# Redesigning an antibody against an ArsR-family regulator

The starting design is an antibody Fv modelled against a bacterial transcriptional regulator of the ArsR family. Its heavy chain lies along a helix near the target's N-terminus, CDR-H3 reaches from that helix to neighbouring loops, and the light chain covers an adjoining polar patch.

Target sequence: MSIEEMELGADQAVSLLKAMANRHRLIILCCLQGGELSVGELNQKIGLSQSALSQHLALLRRDQLVKTRKEAQTVYYSLRSAEVEAIIATLHNLYCAS

Starting design: VH: DVKLVESGGGLVKPGGSLKLSCAASGFTFSDYYMSWVRQTPEKRLEWVAIIRFDSGATYYSDSVKGRFTISRDNAKNTLYLQMSSLKSEDTAMYYCTRVDKKGVYYYGLHYWGQGTSVTVSS VL: DIQMTQSPASLSASVGETVTITCRASGNINYRLAWYQQKQGKSPQLLVYNADDLADGVPSRFSGSGSGTQYSLKINSLQPEDFGSYYCQHANLFPWTFGGGTKLEIK

In silico complex, binder last:
Amino acid sequence: MSIEEMELGADQAVSLLKAMANRHRLIILCCLQGGELSVGELNQKIGLSQSALSQHLALLRRDQLVKTRKEAQTVYYSLRSAEVEAIIATLHNLYCAS
Amino acid sequence: DVKLVESGGGLVKPGGSLKLSCAASGFTFSDYYMSWVRQTPEKRLEWVAIIRFDSGATYYSDSVKGRFTISRDNAKNTLYLQMSSLKSEDTAMYYCTRVDKKGVYYYGLHYWGQGTSVTVSS
Amino acid sequence: DIQMTQSPASLSASVGETVTITCRASGNINYRLAWYQQKQGKSPQLLVYNADDLADGVPSRFSGSGSGTQYSLKINSLQPEDFGSYYCQHANLFPWTFGGGTKLEIK
């Protein structure tokens, strides 16, 4: 792999890491490791106000780190990509598994 | 409106050289990765090369590596493809494309020029 | 490099029918799949990105789906303007390779 090829991959990786670099957004992403959760389920697990949680979810959705599925009046969130899943699993193992 | 206009195509003999240009307008050119994609006479689409917004990185398909050079002039809003050691397999319509991003992910090629034709034949 | 295998290579259908075009990737592309439409004499146009997101202005009769290595483009209730060629492309790690294309013809 050439230096030029590494630079292209680095641009994408840096953008992803910057989007994840927030304590609340990391915790939200961790909660989603096991599958989709509704906003209500996330709110029960996370000690944020409903408005603060909604703001972080909007940022995660805008940055394509999560996706949504609507069922009747309920919106479910899930992780969007294998990169996000892999990073969160690694961080979970390092900081939460012991 | 985003507009990409290719030029510089033509008929050339094997082993020859040709330089393609793409004039860009309607967006901040220096914010975007740019690429070349070609379509063969058999209608297959093949990416050719990509260049970082500041020219700091380039990447080529194996089929053109060492023979083609992608470059850009951000002051002139122009993308280039210098082709040398041309082969009959390089015969194609060459498209200038902008590499587009949504959120943190590059997702595809939303804007394409109309193409410039290159024919390599003896 | 990831190879994209697109099928069928050609397809005949009538206005009002529903058709499905598929792409298989030789490795996981993590939803990073785009679909393009190309009408004769024109450059390709983006239809779908990220496997299931419609590009702006694309009619809702188009839909994309899939995960991992298997992806599909579905066109419900074909219209006369839908005939042409369709290409998939992965947008994961470079190089961003294309499927071989599907020519959709009027029956």

Binder residues carry H: or L: for the heavy or light chain, and target residues have no prefix. Numbering is sequential along each chain and follows no antibody scheme.

On the helix, H:Y33, H:Y59 and L:F94 gather around L8, while H:Y33 and H:R52 engage D11. In the middle, H:V104 and H:Y105 lie against the stretch from D63 to L65. Beyond them, L:D52 and L:D53 form salt bridges with R80, as L:R32 does with E83.

All structures and binding outcomes here are computer predictions, not measurements. Each round mutates the parent, meaning the best design so far.

## 1. H:V104G

H:V104, in CDR-H3, nestles against S15, L16, D63 and L65, and its backbone hydrogen-bonds to that of D63. Does glycine here help or hurt?

It hurts predicted binding, and the parent stays. The variant cannot be placed reliably on the target. Valine probably fills a partly hydrophobic hollow that glycine would leave empty.

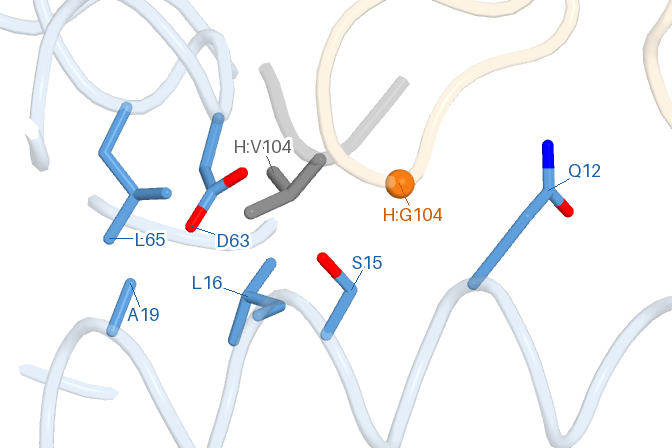
H:V104G near S15, L16, D63 and L65, with the old side chain gray, the new residue orange and target residues blue. Throughout, dashed lines are the polar contacts of just the one model drawn; the text counts only contacts that most of the models share.

## 2. H:G103A

H:G103, also in CDR-H3, only grazes R62, D63 and Q64. Is alanine deleterious to binding?

Yes, it is predicted to be deleterious, and it is dropped. No dependable pose emerges. An added methyl group might disturb the loop's shape in this parent.

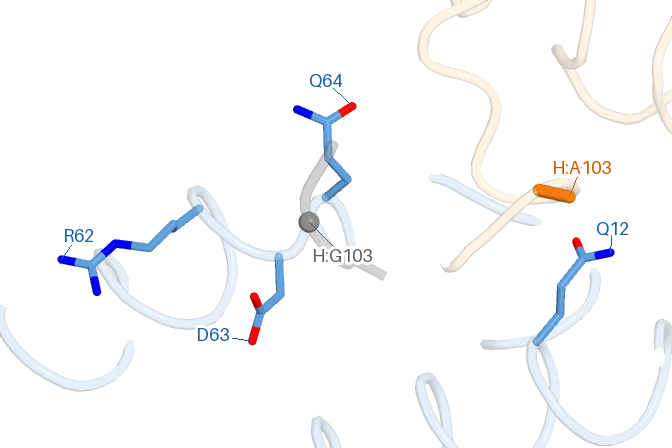
H:G103A laid onto the parent's pose, near Q12, R62, D63 and Q64.

## 3. H:Y106H

H:Y106 in CDR-H3 rests against Q12. Does histidine improve recognition of the target?

No, predicted recognition worsens, so tyrosine stays. The variant's placement is uncertain, but a smaller, more polar ring may give less support to the interface or to the loop itself.

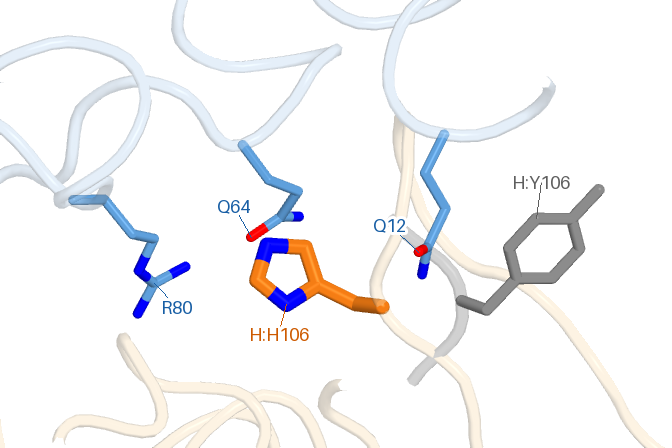
H:Y106H with Q12, Q64 and R80.

## 4. L:N50Y

L:N50 in CDR-L2 hydrogen-bonds to Q64 and makes a backbone hydrogen bond with R80. Is it true that a tyrosine variant binds more poorly than the parent?

No, predicted binding is comparable, and the parent is retained. Tyrosine leans on R80 and gives up the hydrogen bonds, so the new packing may roughly repay their loss.

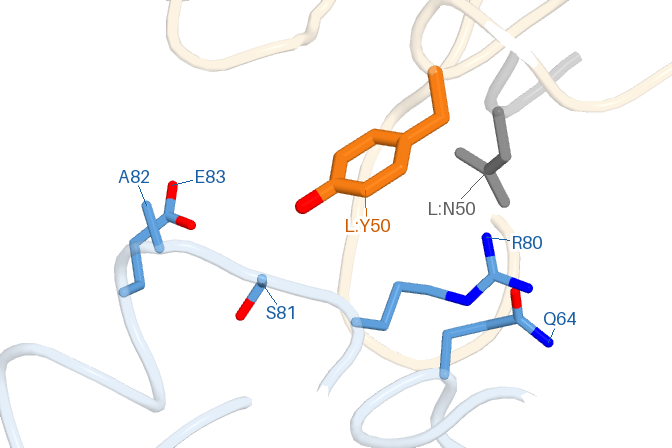
L:N50Y with Q64, R80 and S81.

## 5. L:Y31W

L:Y31 in CDR-L1 makes only glancing contact with K67 and R80. Does tryptophan make this a weaker binder?

No, it is predicted to make a stronger one, and the variant becomes the parent. The indole lies against R80 and L:D52 gains a salt bridge with K67, while H:Y106 loses its packing on Q12. Aromatic rings suit arginine's flat face, but the gain could equally come from removing tyrosine and letting the surroundings resettle.

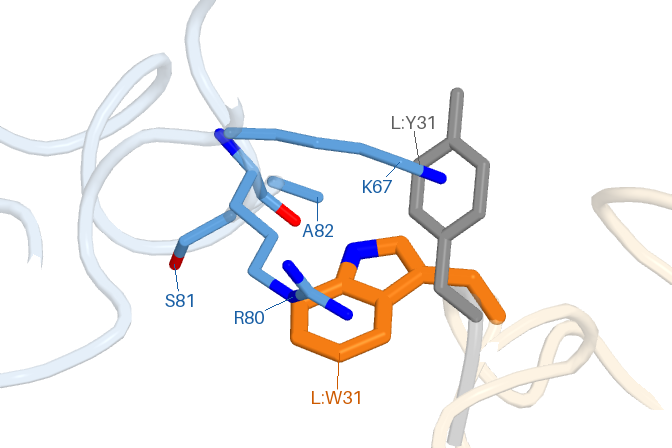
L:Y31W with K67, R80, S81 and A82.

## 6. H:G103A

In the parent carrying L:Y31W, H:G103 brushes R62 and D63. Does alanine help or hurt now?

Neither, according to the prediction, and glycine is kept. Alanine skims S15, and H:A57 gains packing on L8. Meanwhile H:K101 loses its hydrogen bond to S15, H:K102 its packing on Q64, and H:V104 its backbone bond to D63. The contrast with round 2 suggests that a mutation's cost depends on the rest of the design.

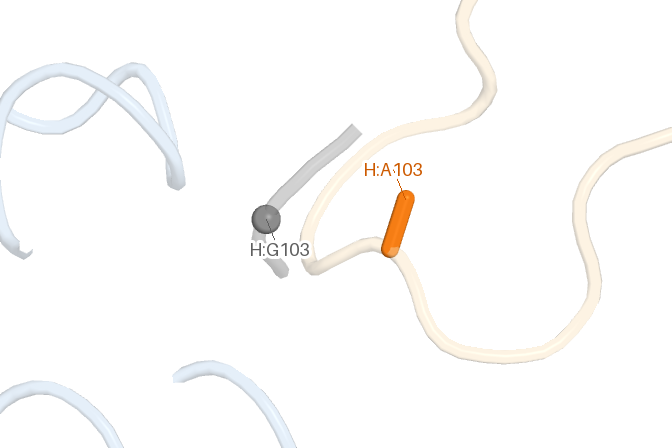
H:G103A with the parent laid onto the new pose and no target residue close enough to draw.

## 7. H:Y105F

H:Y105 in CDR-H3 presses against Q64, L65 and S81 and hydrogen-bonds to S81. Is phenylalanine deleterious here?

Yes, modelled binding is worse, and the parent stands. The ring keeps the same packing partners, but the bond to S81 disappears. Since only the hydroxyl is removed, that bond probably matters.

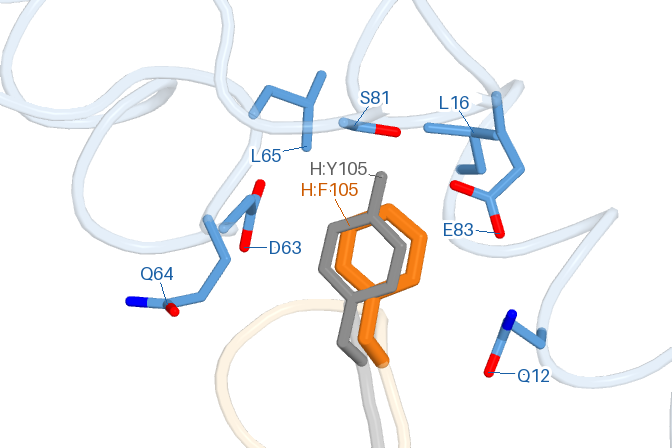
H:Y105F with Q64, L65, S81 and E83.

## 8. H:G103R

H:G103 sits at the fringe of R62 and D63. Does arginine confer better recognition?

No, computed recognition worsens, and the mutation is set aside. The pose shifts, with arginine close to the likewise positive K18. H:A57 gains packing on L8 and H:Y105 a backbone bond to Q64, but H:K101 loses its bond to S15, H:V104 its packing there, and H:K102 its packing on Q64. Both repulsion and bulk may contribute.

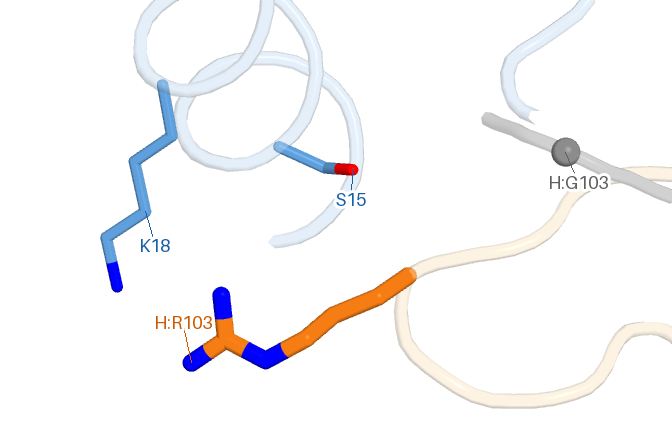
H:G103R near S15 and K18, with the parent laid onto the new pose.

## 9. H:Y105L

The ring of H:Y105 spans Q64, L65 and S81, with a hydrogen bond to S81. Would a colleague be right to expect poorer binding with leucine?

Yes, predicted binding is far poorer, and tyrosine stays. No convincing pose is found. Leucine is hydrophobic but lacks both the hydroxyl and the flat ring, and its falling further than phenylalanine suggests that the ring has value of its own.

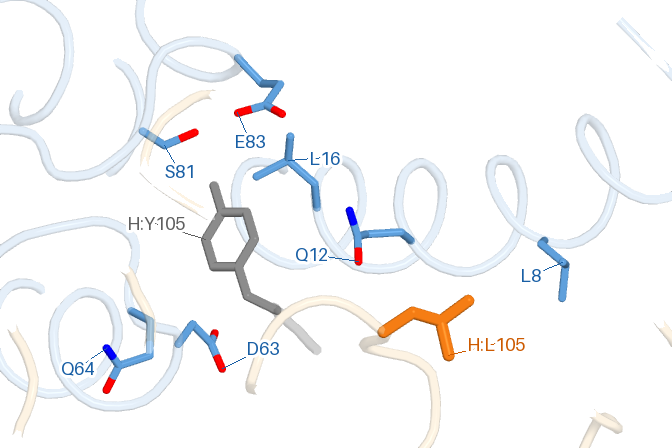
H:Y105L laid onto the parent's pose, near D63, Q64, S81 and E83.

## 10. H:Y105G

Glycine at H:105 replaces the side chain that meets Q64, L65 and S81. Does it make a weaker binder?

Yes, a far weaker one in the prediction, so the parent is unchanged. The complex has no trustworthy arrangement. Loss of the ring and hydroxyl is the likely cause, perhaps compounded by a floppier loop.

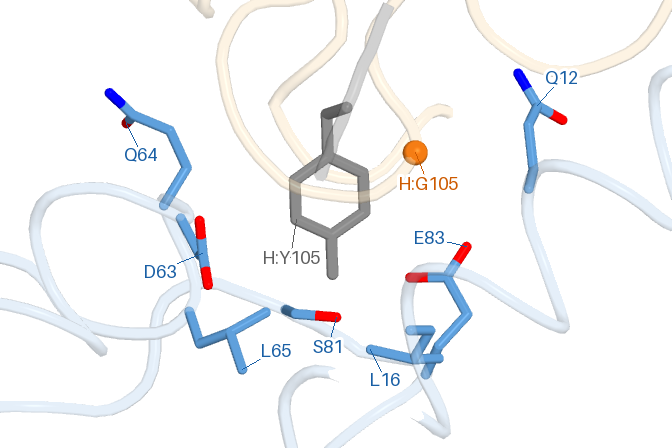
H:Y105G with Q64, L65, S81 and E83.

## 11. L:N30I

L:N30 in CDR-L1 sits against A82. Does isoleucine help or hurt?

It hurts predicted binding badly and is discarded. There is no reliable pose to explain why. Although A82 is nonpolar, its neighbour E83 is charged, and a branched, greasy side chain may fit this edge poorly.

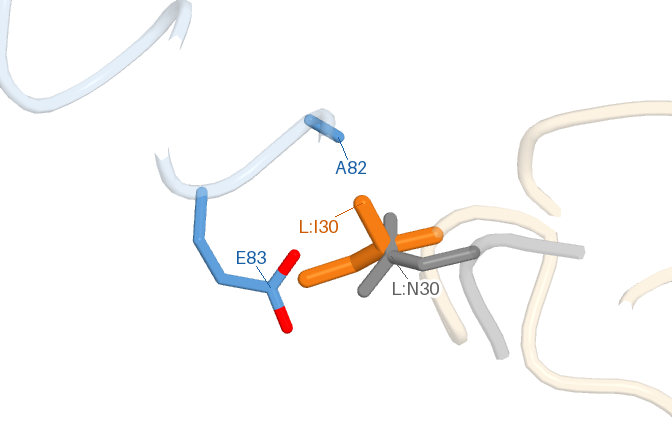
L:N30I with A82 and E83.

## 12. H:G103S

H:G103 has only faint contact with R62 and D63. Is a small, polar serine deleterious?

Yes, it is predicted to be strongly deleterious, and glycine remains. The variant finds no clear placement. The loop may favor glycine's backbone freedom, but size alone cannot explain why serine fares worse than both alanine and arginine.

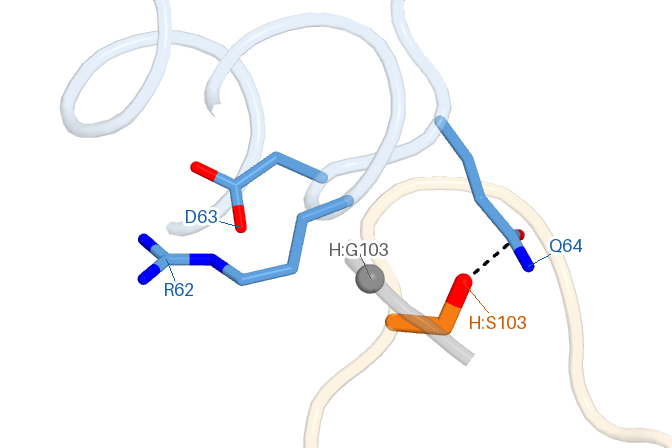
H:G103S with R62, D63 and Q64.

## 13. H:Y33A

H:Y33 in CDR-H1 covers L8 and hydrogen-bonds to D11. Does alanine improve recognition?

No, modelled recognition worsens sharply, and the parent is kept. The binding geometry becomes uncertain. Alanine is probably too short to cover L8, and it has no hydroxyl to offer D11.

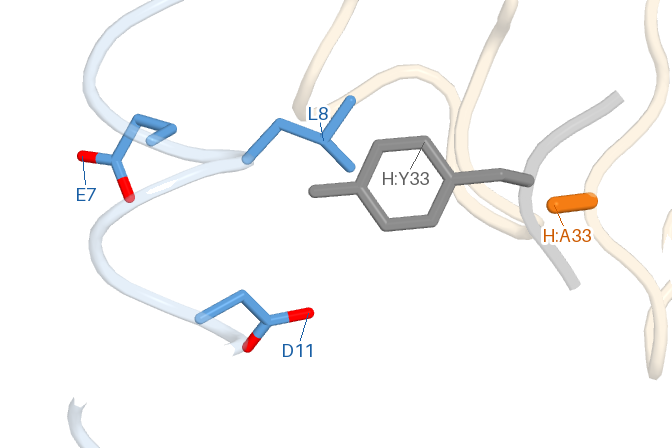
H:Y33A with E7, L8 and D11.

## 14. L:W31S

L:W31, introduced in round 5, lies against R80. Is it true that the design binds more poorly with serine here?

No, computed binding is comparable, and tryptophan is carried forward. Serine makes no lasting target contact. The L:D52 bridge to K67 goes, along with the H:Y59 hydrogen bond to E5 and H:Y105 packing on L65. In exchange, H:F53 meets D11, H:Y59 meets E4, and H:Y106 gains a backbone bond to Q12. These may compensate, and the indole's contact with R80 appears dispensable.

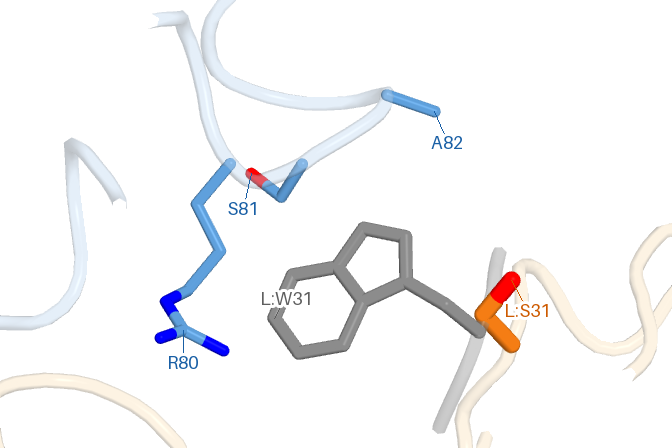
L:W31S with R80, S81 and A82.

## 15. H:Y106W

In this parent, H:Y106 scarcely reaches Q12. Does tryptophan weaken the binder?

No, it strengthens predicted binding and joins L:Y31W in the new parent. Tryptophan hydrogen-bonds to Q12. Along the helix, H:R52 gains packing on D11, H:A57 meets L8, and framework residue H:K65 forms a salt bridge with E5. Hydrogen bonds from H:Y59 to E5, H:K101 to S15 and the H:V104 backbone to D63 are lost. Taken with the histidine result, this suggests that a large ring helps seat the heavy chain.

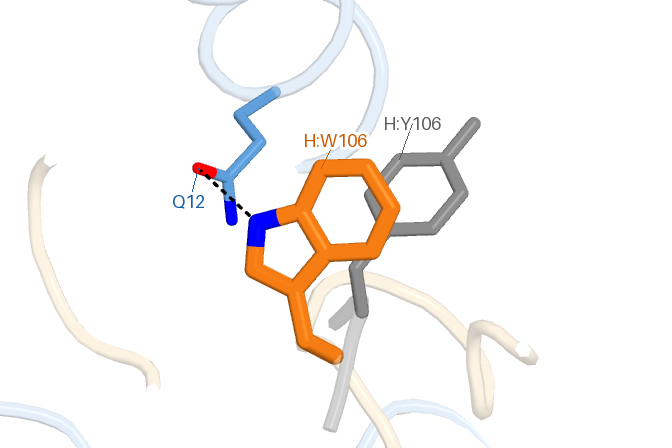
H:Y106W with Q12.

## 16. L:Y49H

L:Y49, a framework residue beside CDR-L2, lightly touches Q64. Does histidine help or hurt?

It helps predicted binding, and the variant becomes the parent. Histidine touches Q64 just as lightly, so the contacts do not explain the gain.

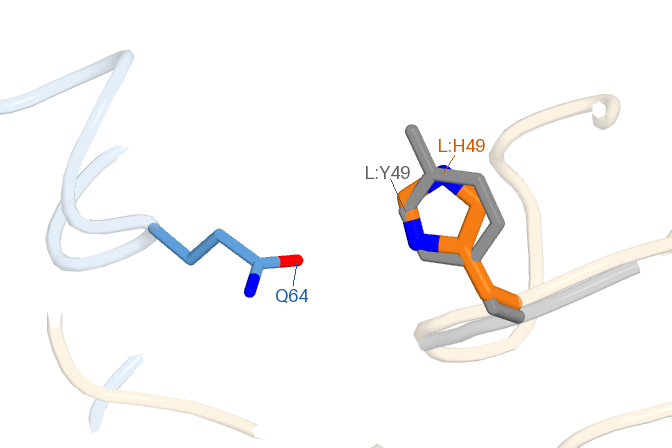
L:Y49H with Q64.

## 17. L:F94L

L:F94 in CDR-L3 packs against L8. Is leucine deleterious in its place?

Yes, predicted binding falls steeply, and phenylalanine stays. Leucine still meets L8, but heavy-chain contacts rearrange. H:R52 loses its packing on D11, H:K65 its bridge to E5, and H:K102 its backbone bond to Q64. The bonds from H:K101 to S15 and H:V104 to D63 return, and H:W106 packs against Q12. The aromatic ring may set the antibody's position on the helix in a way leucine cannot.

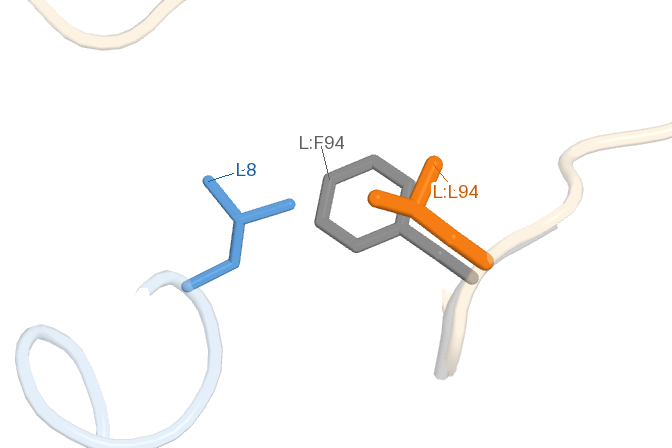
L:F94L with the target's L8.

## 18. H:Y33R

H:Y33 still lies on L8 and hydrogen-bonds to the acidic D11. Would a colleague be right that arginine here gives poorer binding?

Yes, binding is predicted to be far poorer, and the mutation is dropped. No credible pose results. Arginine could in principle pair with D11, but H:R52 already does so. Like alanine, it probably fails to replace the ring's fit against L8.

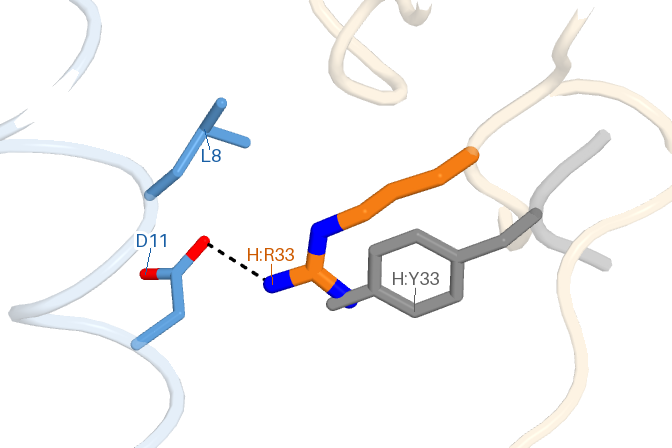
H:Y33R with L8 and D11.

## What this target wants from a binder

The best design overall is H:Y106W + L:Y31W + L:Y49H. Its predicted binding is far better than that of the starting design, and its modelled interface is moderately confident.

Final design: VH: DVKLVESGGGLVKPGGSLKLSCAASGFTFSDYYMSWVRQTPEKRLEWVAIIRFDSGATYYSDSVKGRFTISRDNAKNTLYLQMSSLKSEDTAMYYCTRVDKKGVYWYGLHYWGQGTSVTVSS VL: DIQMTQSPASLSASVGETVTITCRASGNINWRLAWYQQKQGKSPQLLVHNADDLADGVPSRFSGSGSGTQYSLKINSLQPEDFGSYYCQHANLFPWTFGGGTKLEIK

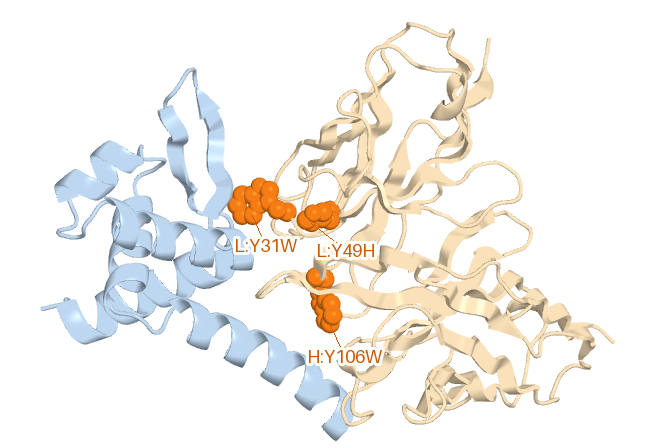
The whole final complex, with the target pale blue, the binder pale orange and side chains that differ from the start as orange spheres.

On the N-terminal helix, the predictions favor aromatic rings around L8: phenylalanine at L:94, and tyrosine at H:33, which also bonds to D11. Basic residues meet the helix's acids, H:R52 pairing with E7 and D11 and H:K65 with E5. Across the site, acidic L:D52 and L:D53 face the basic patch of K67 and R80. None of these charged positions is tested by mutation.

In CDR-H3, the predictions favor glycine at H:103, valine at H:104 against L16 and L65, and tyrosine at H:105 for both its ring and its hydroxyl. Tryptophan does best of the residues tried at H:106, although its bond to Q12 is not among the final design's contacts. The light-chain rim has more latitude, accepting tryptophan or serine at L:31 and asparagine or tyrosine at L:50. Histidine is favored at L:49 for unclear reasons.

The predictions argue against replacing the rings at H:33, H:105 and L:94 with nonaromatic residues, shrinking H:104 or H:106, placing serine or arginine at H:103, and putting isoleucine at L:30. Sparse contact is no guarantee that a position is free to change: H:103 and L:49 hardly touch the target, yet both affect predicted binding.